The starting design is an 85-residue minibinder that lays its second and third helices against a mostly helical face of a DUF7793 domain-containing protein from Sorangium cellulosum.

Target sequence: MENSTAVTFSSGRVWLDDANGIVRVEFAPGTHQTLDVAREVIAGINSVIGGLRRPVLVDLTHVKVIERDARSFYGSPEATASWPAVAMLADSPLSTTIANIWLAVFSAIHGKRAKPYKIFSDEAAAVEWLKGFRS

Starting binder: NEEKKKEKLLEKALKKLEAVAKKLRGINPKLRKPVYDFLKEYRKFYKKNKPDEDDYDELLSITIFIVDALEDVLEEEEKKKKKKK

Predicted starting complex, target first:
């Protein structure tokens, strides 16, 4: 049995879930999403995917602050090149609203270049949706 | 006190949110619903509970995030107008 590759950084971790080929991203409780954190996330995703494009499941339940330049970086071609789709986990009305604002803004700025993004409160539902984007 | 300071900062941020949202209403109506949903959740929370300092910090951070995001959209729409001329 092959071991999973994982990247741990001070604000969270990124790993490839071998059971389903989906990249997992999670954050330490209370993490502020700065540009430095966002760069570590993207580097971690690139490290675990081995040159393949893989769907990503991002757990936002512990994230309370997203800085402007981090938000902009996540929408950049550099950040979006690595994945065909992203599911975002949000578990409260306010965190769900943040995710919806993000998605609406991302779509408004990037138009048809925007990759499929979707917000879920149920992890299992997110995984099932992402399975449709595996290559 | 610290709660009153934070309440005033939040009120200022919410007024800015409303102003930016009004500018975007005719330009990008798809953003209307998410902004309305946030304001609805804020009003529900305020009526139901008295926010403490942590509640005000969270609401302020979210409001600033929304304002910054909407300002980025407004900036992009202004660029599009210049290219059409």
């Amino acid at each position: 049995m092959e071991n999973s590759t994982a990247v741990t950084f001070s604000s969270g971790r990124v790993w490839l879930d071998d059971a389903n080929g989906i990249v997992r991203v999670e954050f330490a409780p209370g993490t502020h999403q700065t540009l430095d954190v966002a760069r570590e996330v993207i580097a971690g995703i690139n490290s675990v995917i081995g040159g393949l494009r893989r769907p990503v499941l991002v757990d936002l339940t512990h994230v309370k602050v997203i800085e402007r330049d981090a938000r902009s970086f996540y929408g950049s071609p550099e950040a979006t090149a690595s994945w065909p789709a992203v599911a975002m986990l949000a578990d409260s009305p306010l965190s769900t609203t943040i995710a919806n604002i993000w998605l609406a803004v991302f779509s408004a700025i990037h138009g048809k270049r925007a990759k499929p993004y979707k917000i879920f409160s149920d992890e299992a539902a997110a995984v099932e949706w992402l399975k449709g984007f595996r290559s | 006190n610290e709660e009153k300071k934070k309440e005033k900062l939040l009120e200022k941020a919410l007024k800015k949110l409303e102003a930016v949202a009004k500018k975007l209403r005719g330009i990008n109506p798809k953003l209307r619903k998410p902004v309305y949903d946030f304001l609805k959740e804020y009003r529900k929370f305020y009526k139901k509970n008295k926010p403490d300092e942590d509640d005000y910090d969270e609401l302020l951070s979210i409001t600033i995030f929304i304002v910054d995001a909407l300002e980025d959209v407004l900036e992009e729409e202004e660029k599009k107008k210049k290219k059409k001329k």

From binder helix 2, L31, P34 and F38 cover a largely hydrophobic strip formed by target L94, T97, I101, A104 and V105. On helix 3, F65 nestles among target I66, R71, I98, I101 and W102, while binder D72 forms salt bridges with target R68 and R71.

All structures here are computer models, and all effects on binding are calculated from them, not measured. Each mutant is made from, and compared with, the incumbent, the best design so far.

## Mutant 1: P34G/E58M

Binder P34 rests against target I101, and binder E58 grazes target L94. Predicted affinity decreases sharply, and no reliable binding pose emerges. Glycine may loosen helix 2, and methionine puts a greasy group at the interface rim, but their effects cannot be separated.

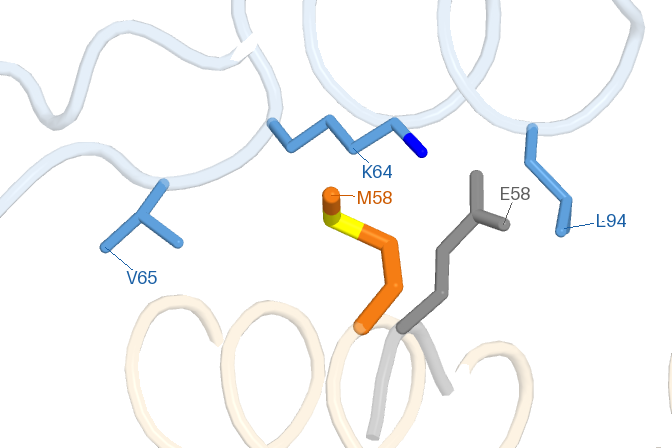
E58M is overlaid on the earlier pose near target K64, V65 and L94, with the old side chain gray, the new one orange and target residues blue. Dashes in these pictures mark polar contacts in a single prediction; the description keeps to bonds found in a majority of the models.

## Mutant 2: L59Y/V73T

On helix 3, L59 only brushes target L94, whereas V73 sits against target V105, A108 and I109. The pair brings a large decrease in predicted affinity and leaves the binder's placement uncertain. Threonine's hydroxyl may suit that nonpolar patch poorly, though the bulkier tyrosine could also be responsible.

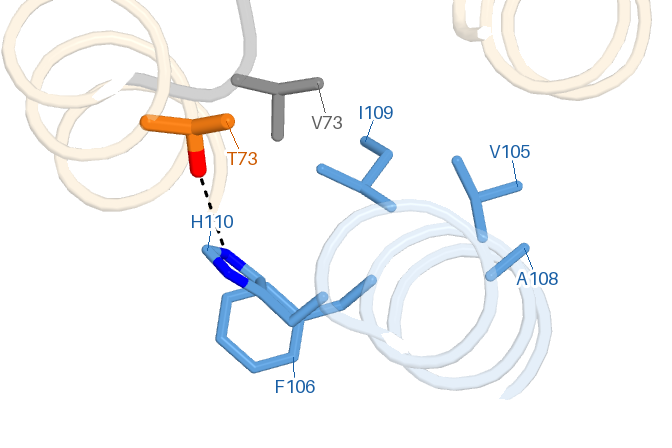
V73T is shown beside target V105, A108 and I109.

## Mutant 3: A69F

Binder A69 lies in the middle of helix 3's binding face, touching target R71 and V105. With phenylalanine here, predicted affinity decreases steeply. The model finds no convincing pose, perhaps because a rigid aromatic ring cannot fit between the helices.

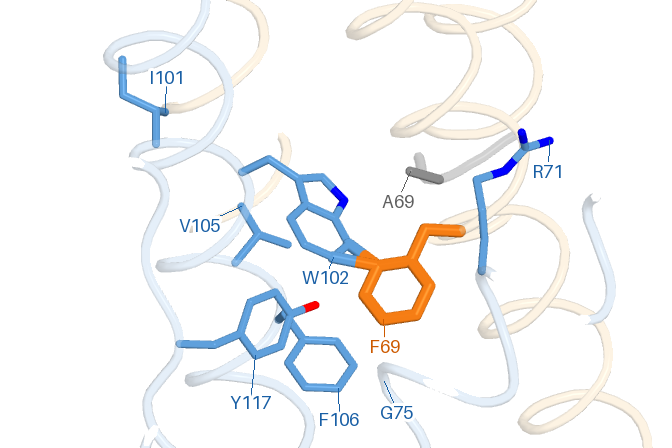
A69F is shown among target R71, I101, W102 and V105.

## Mutant 4: F38I/D72W

Binder F38 contacts target L94 and T97, and binder D72 pairs with target R68 and R71. Predicted affinity decreases, with no dependable pose to inspect. Losing the aromatic surface, the charge pairing or both could account for this.

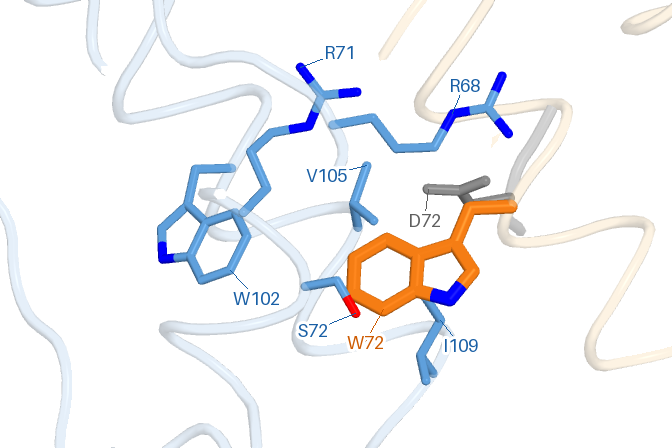
D72W appears with target R68, R71 and I109.

## Mutant 5: E58I/A69Q

Both changes fall on helix 3, where E58 skims target L94 and A69 meets target R71 and V105. Predicted affinity decreases greatly, and the docking is unresolved. A hydrophobic group at the rim and a polar amide near target V105 are both plausible liabilities.

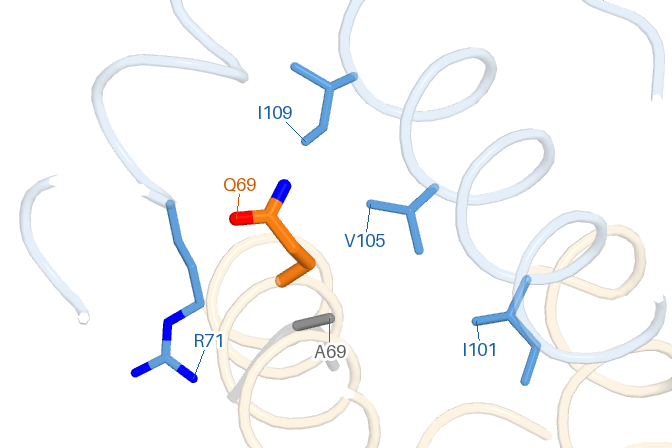
A69Q is drawn with target R71, I101, V105 and I109.

## Mutant 6: D72V/E75K

Binder D72 bridges to target R68 and R71, while binder E75 just reaches the first of them. The result is a decrease in predicted affinity, without a trustworthy pose. Removing two acids and adding a lysine probably spoils the charge match with these arginines.

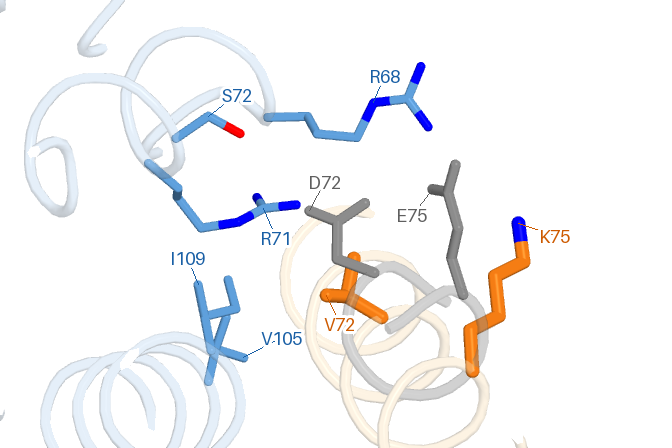
D72V and E75K are shown near target R68 and R71.

## Mutant 7: L70K

L70, on helix 3, has only a glancing contact with target V105. Predicted affinity is essentially unchanged, and the starting design remains the incumbent. The lysine makes no lasting contact, suggesting that it can face solvent. Elsewhere, gains such as binder F38 with target P93 accompany losses such as binder F65 with target W102.

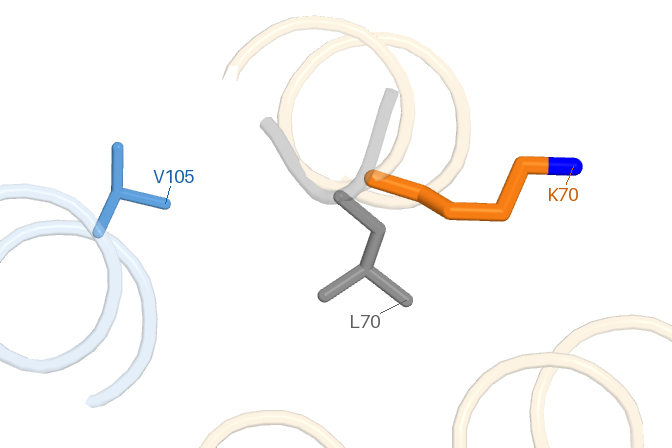
L70K is shown beside target V105.

## Mutant 8: E58I

This time binder E58, at the edge of target L94, changes alone. Predicted affinity decreases sharply, and the binder cannot be placed with confidence. The faint original contact does not explain this, although the site may prefer a polar residue. This change could account for mutant 5's result, so the effect of A69Q stays unknown.

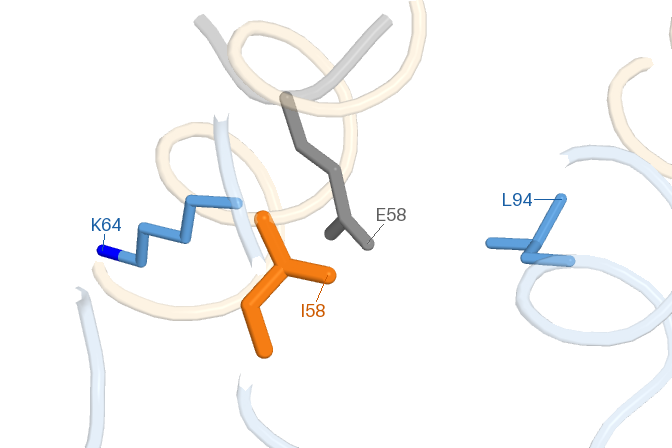
E58I appears with target K64 and L94.

## Mutant 9: A69K

Lysine replaces the binder alanine that touches target R71 and V105. A large decrease in predicted affinity follows, with no settled pose. A positive charge is probably unwelcome between an arginine and a hydrophobic side chain.

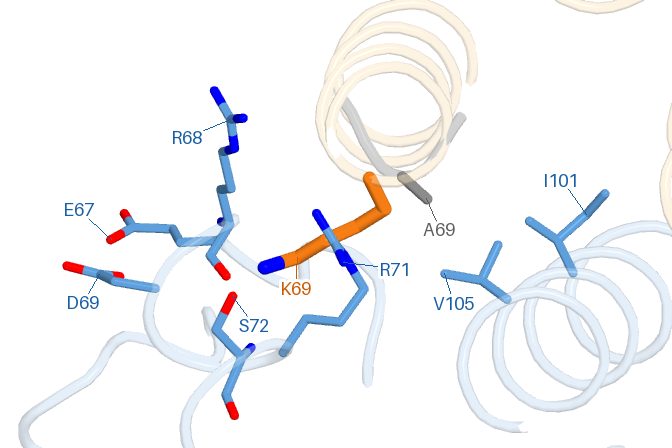
A69K is overlaid on the earlier pose near target R68, R71 and V105.

## Mutant 10: L31Y

L31, on helix 2, leans on target A104 and V105. Predicted affinity decreases. No clear pose results, but tyrosine's longer, polar-tipped side chain may fit these small nonpolar residues less well than leucine.

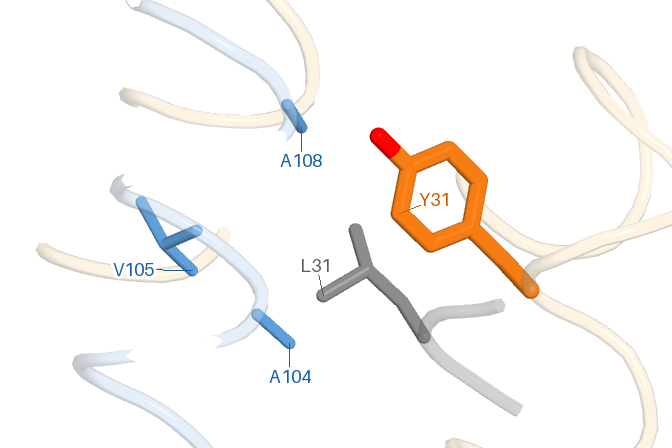
L31Y is overlaid on the earlier pose beside target A104, V105 and A108.

## Mutant 11: I62S

I62, on helix 3, lies against target I98. Predicted affinity increases, and this mutant becomes the incumbent. Serine keeps that contact, binder F38 shifts from target T97 to I98 and I101, and binder E41 picks up target T97. The smaller side chain may give the phenylalanine room to settle on the hydrophobic strip.

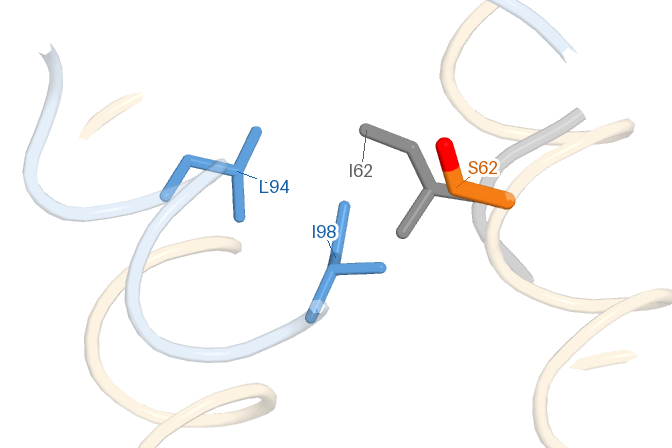
I62S is shown with target L94 and I98.

## Mutant 12: D37I/F38W

On helix 2, D37 touches target T97, and F38 now covers target L94, I98 and I101. Predicted affinity decreases greatly. The pose shifts: binder I37 meets target P93, the tryptophan retains only target L94, and binder P34 loses target I101. Either change could be displacing helix 2, and a new hydrogen bond from binder S62 to the backbone of target K64 apparently cannot compensate.

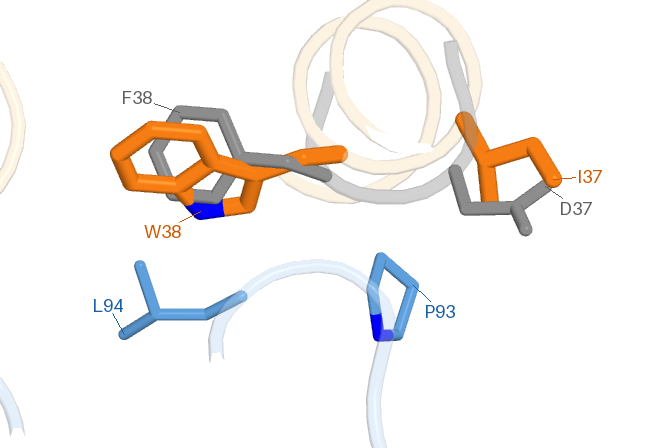
F38W and D37I are shown near target P93 and L94, with the old binder overlaid on the new pose.

## Mutant 13: F45V/E76F

Neither F45 on helix 2 nor E76 on helix 3 contacts the target consistently. Together the changes increase predicted affinity, and both are carried forward. Binder F76 now rests on target I109 and binder V45 grazes target L94, while binder L31 loses target V105. Extending the hydrophobic contact with the new ring is a plausible reason, though neither change is tested alone.

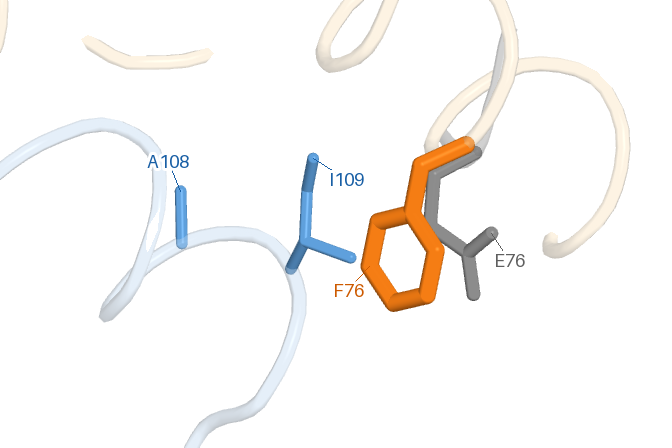
E76F is drawn beside target A108 and I109.

## Mutant 14: D37V

Binder D37 sits against target T97. With valine in its place, predicted affinity decreases steeply. The contact survives, while target T97 gains binder F38 and loses binder E41. These modest shifts hardly explain the drop; a nonpolar, beta-branched residue may be a poor match for this helical edge position.

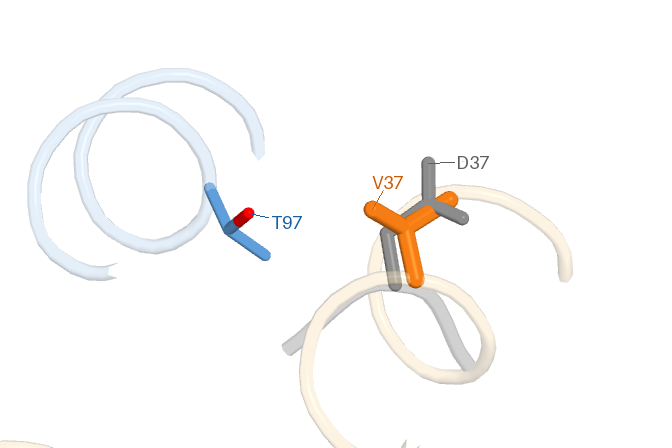
D37V is shown with target T97.

## Mutant 15: D37E/E58K

Binder D37 contacts target T97, and binder E58 lightly brushes target L94. Predicted affinity holds about level, so neither change is kept. The new glutamate only skims target T97, and the lysine has no persistent partner. Unless the effects cancel, polarity seems to matter more than exact identity at both sites.

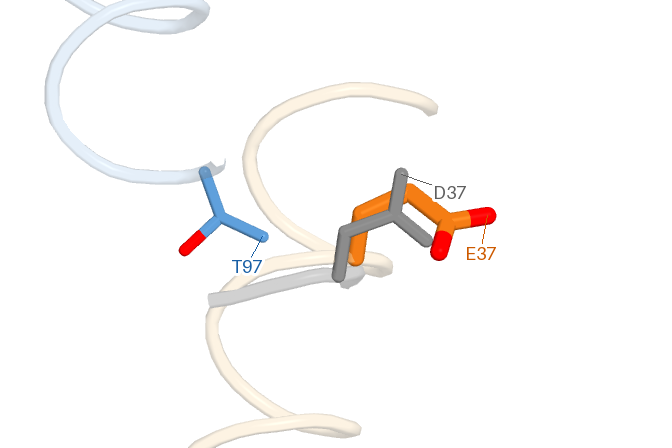
D37E appears beside target T97.

## Mutant 16: E71A/D72E

Binder E71 has marginal contact with target R68, and binder D72 pairs with target R68 and R71. Predicted affinity increases, and both changes enter the incumbent. Binder A71 remains peripheral. Binder E72 keeps the salt bridge to target R71 and lies along target R68 and I109, while binder D68 gains a bridge to target R71. Binder S62 and A69 lose target I98 and R71, respectively. The longer acid may arrange the charges better, though alanine could also help by stabilizing the helix.

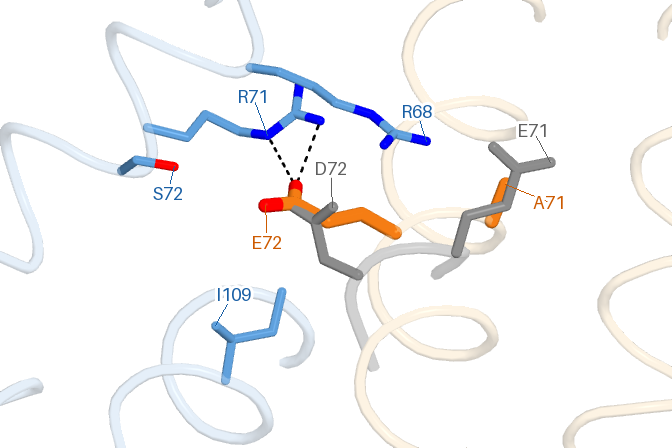
D72E and E71A are shown with target R68, R71 and I109.

## Mutant 17: A69L

In the incumbent, binder A69 touches only target V105. Leucine increases predicted affinity and is retained. It reaches target R71, W102 and V105, although binder F65, D68 and V73 give up packing against target W102, R68 and A108, respectively. Uncharged and more adaptable than phenylalanine, leucine probably fills this space well. The earlier substitutions here were made in the starting design, so the altered surroundings may matter too.

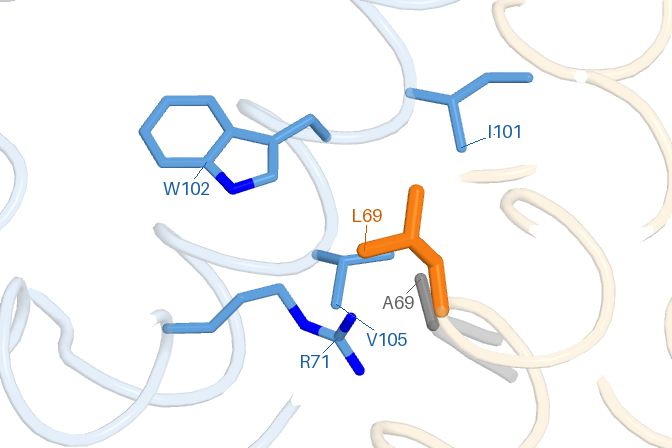
A69L is shown among target R71, I101, W102 and V105.

## Mutant 18: F65Y

Binder F65 lies against target loop residues V65 and I66 and the helical I98. Predicted affinity stays about the same, and the incumbent stands. Tyrosine keeps these contacts and hydrogen-bonds to the backbone of target I66, while binder L69 trades target V105 for I101. The new bond may only repay the cost of removing water from the hydroxyl.

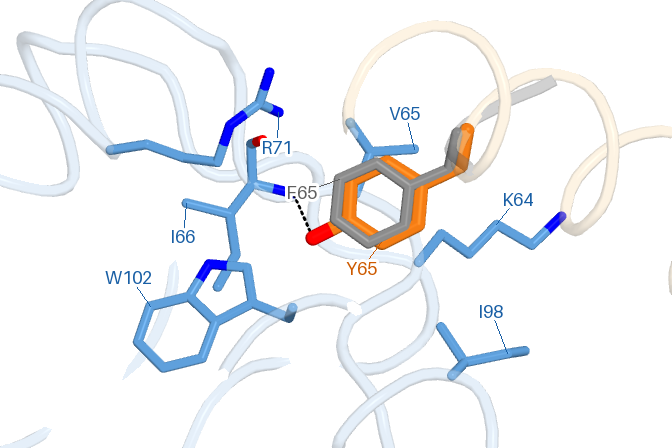
F65Y is drawn with target V65, I66 and I98.

## The final design

The best design is mutant 17, which carries F45V/I62S/A69L/E71A/D72E/E76F. Its predicted affinity is far higher than the starting design's, and its interface is modelled with confidence.

Final binder: NEEKKKEKLLEKALKKLEAVAKKLRGINPKLRKPVYDFLKEYRKVYKKNKPDEDDYDELLSSTIFIVDLLAEVLEFEEKKKKKKK

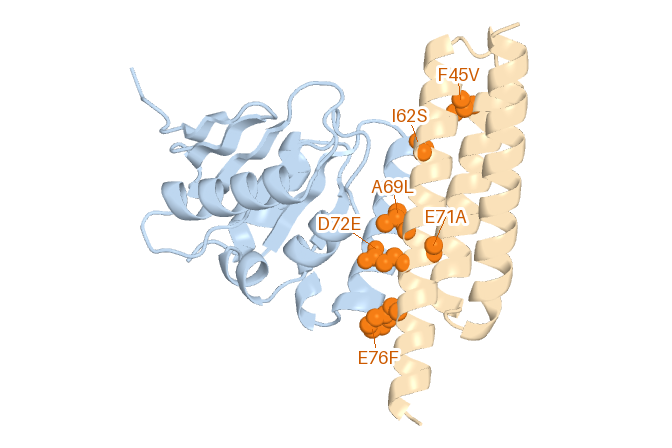
The final complex shows the target in pale blue and the binder in pale orange, with side chains that differ from the start as orange spheres.

The predictions favor a hydrophobic binder face along the target strip from L94 to I109. Binder L31, P34 and F38 supply it from helix 2, and F65, I66, L69, V73 and F76 from helix 3. Position 65 accepts phenylalanine or tyrosine, position 69 does best with leucine among the residues tried, and position 62 prefers a small serine to isoleucine. Beside this face, they favor acids: in the final model, binder D68, E72 and E75 form salt bridges with target R68, R71 or both.

On the binder, the predictions argue against beta-branched hydrophobic residues at rim positions 37 and 58, phenylalanine or lysine at 69, and tyrosine at 31. Less directly, because the evidence comes from paired changes, they also discourage replacing P34, F38 or V73, or removing the negative charge at 72.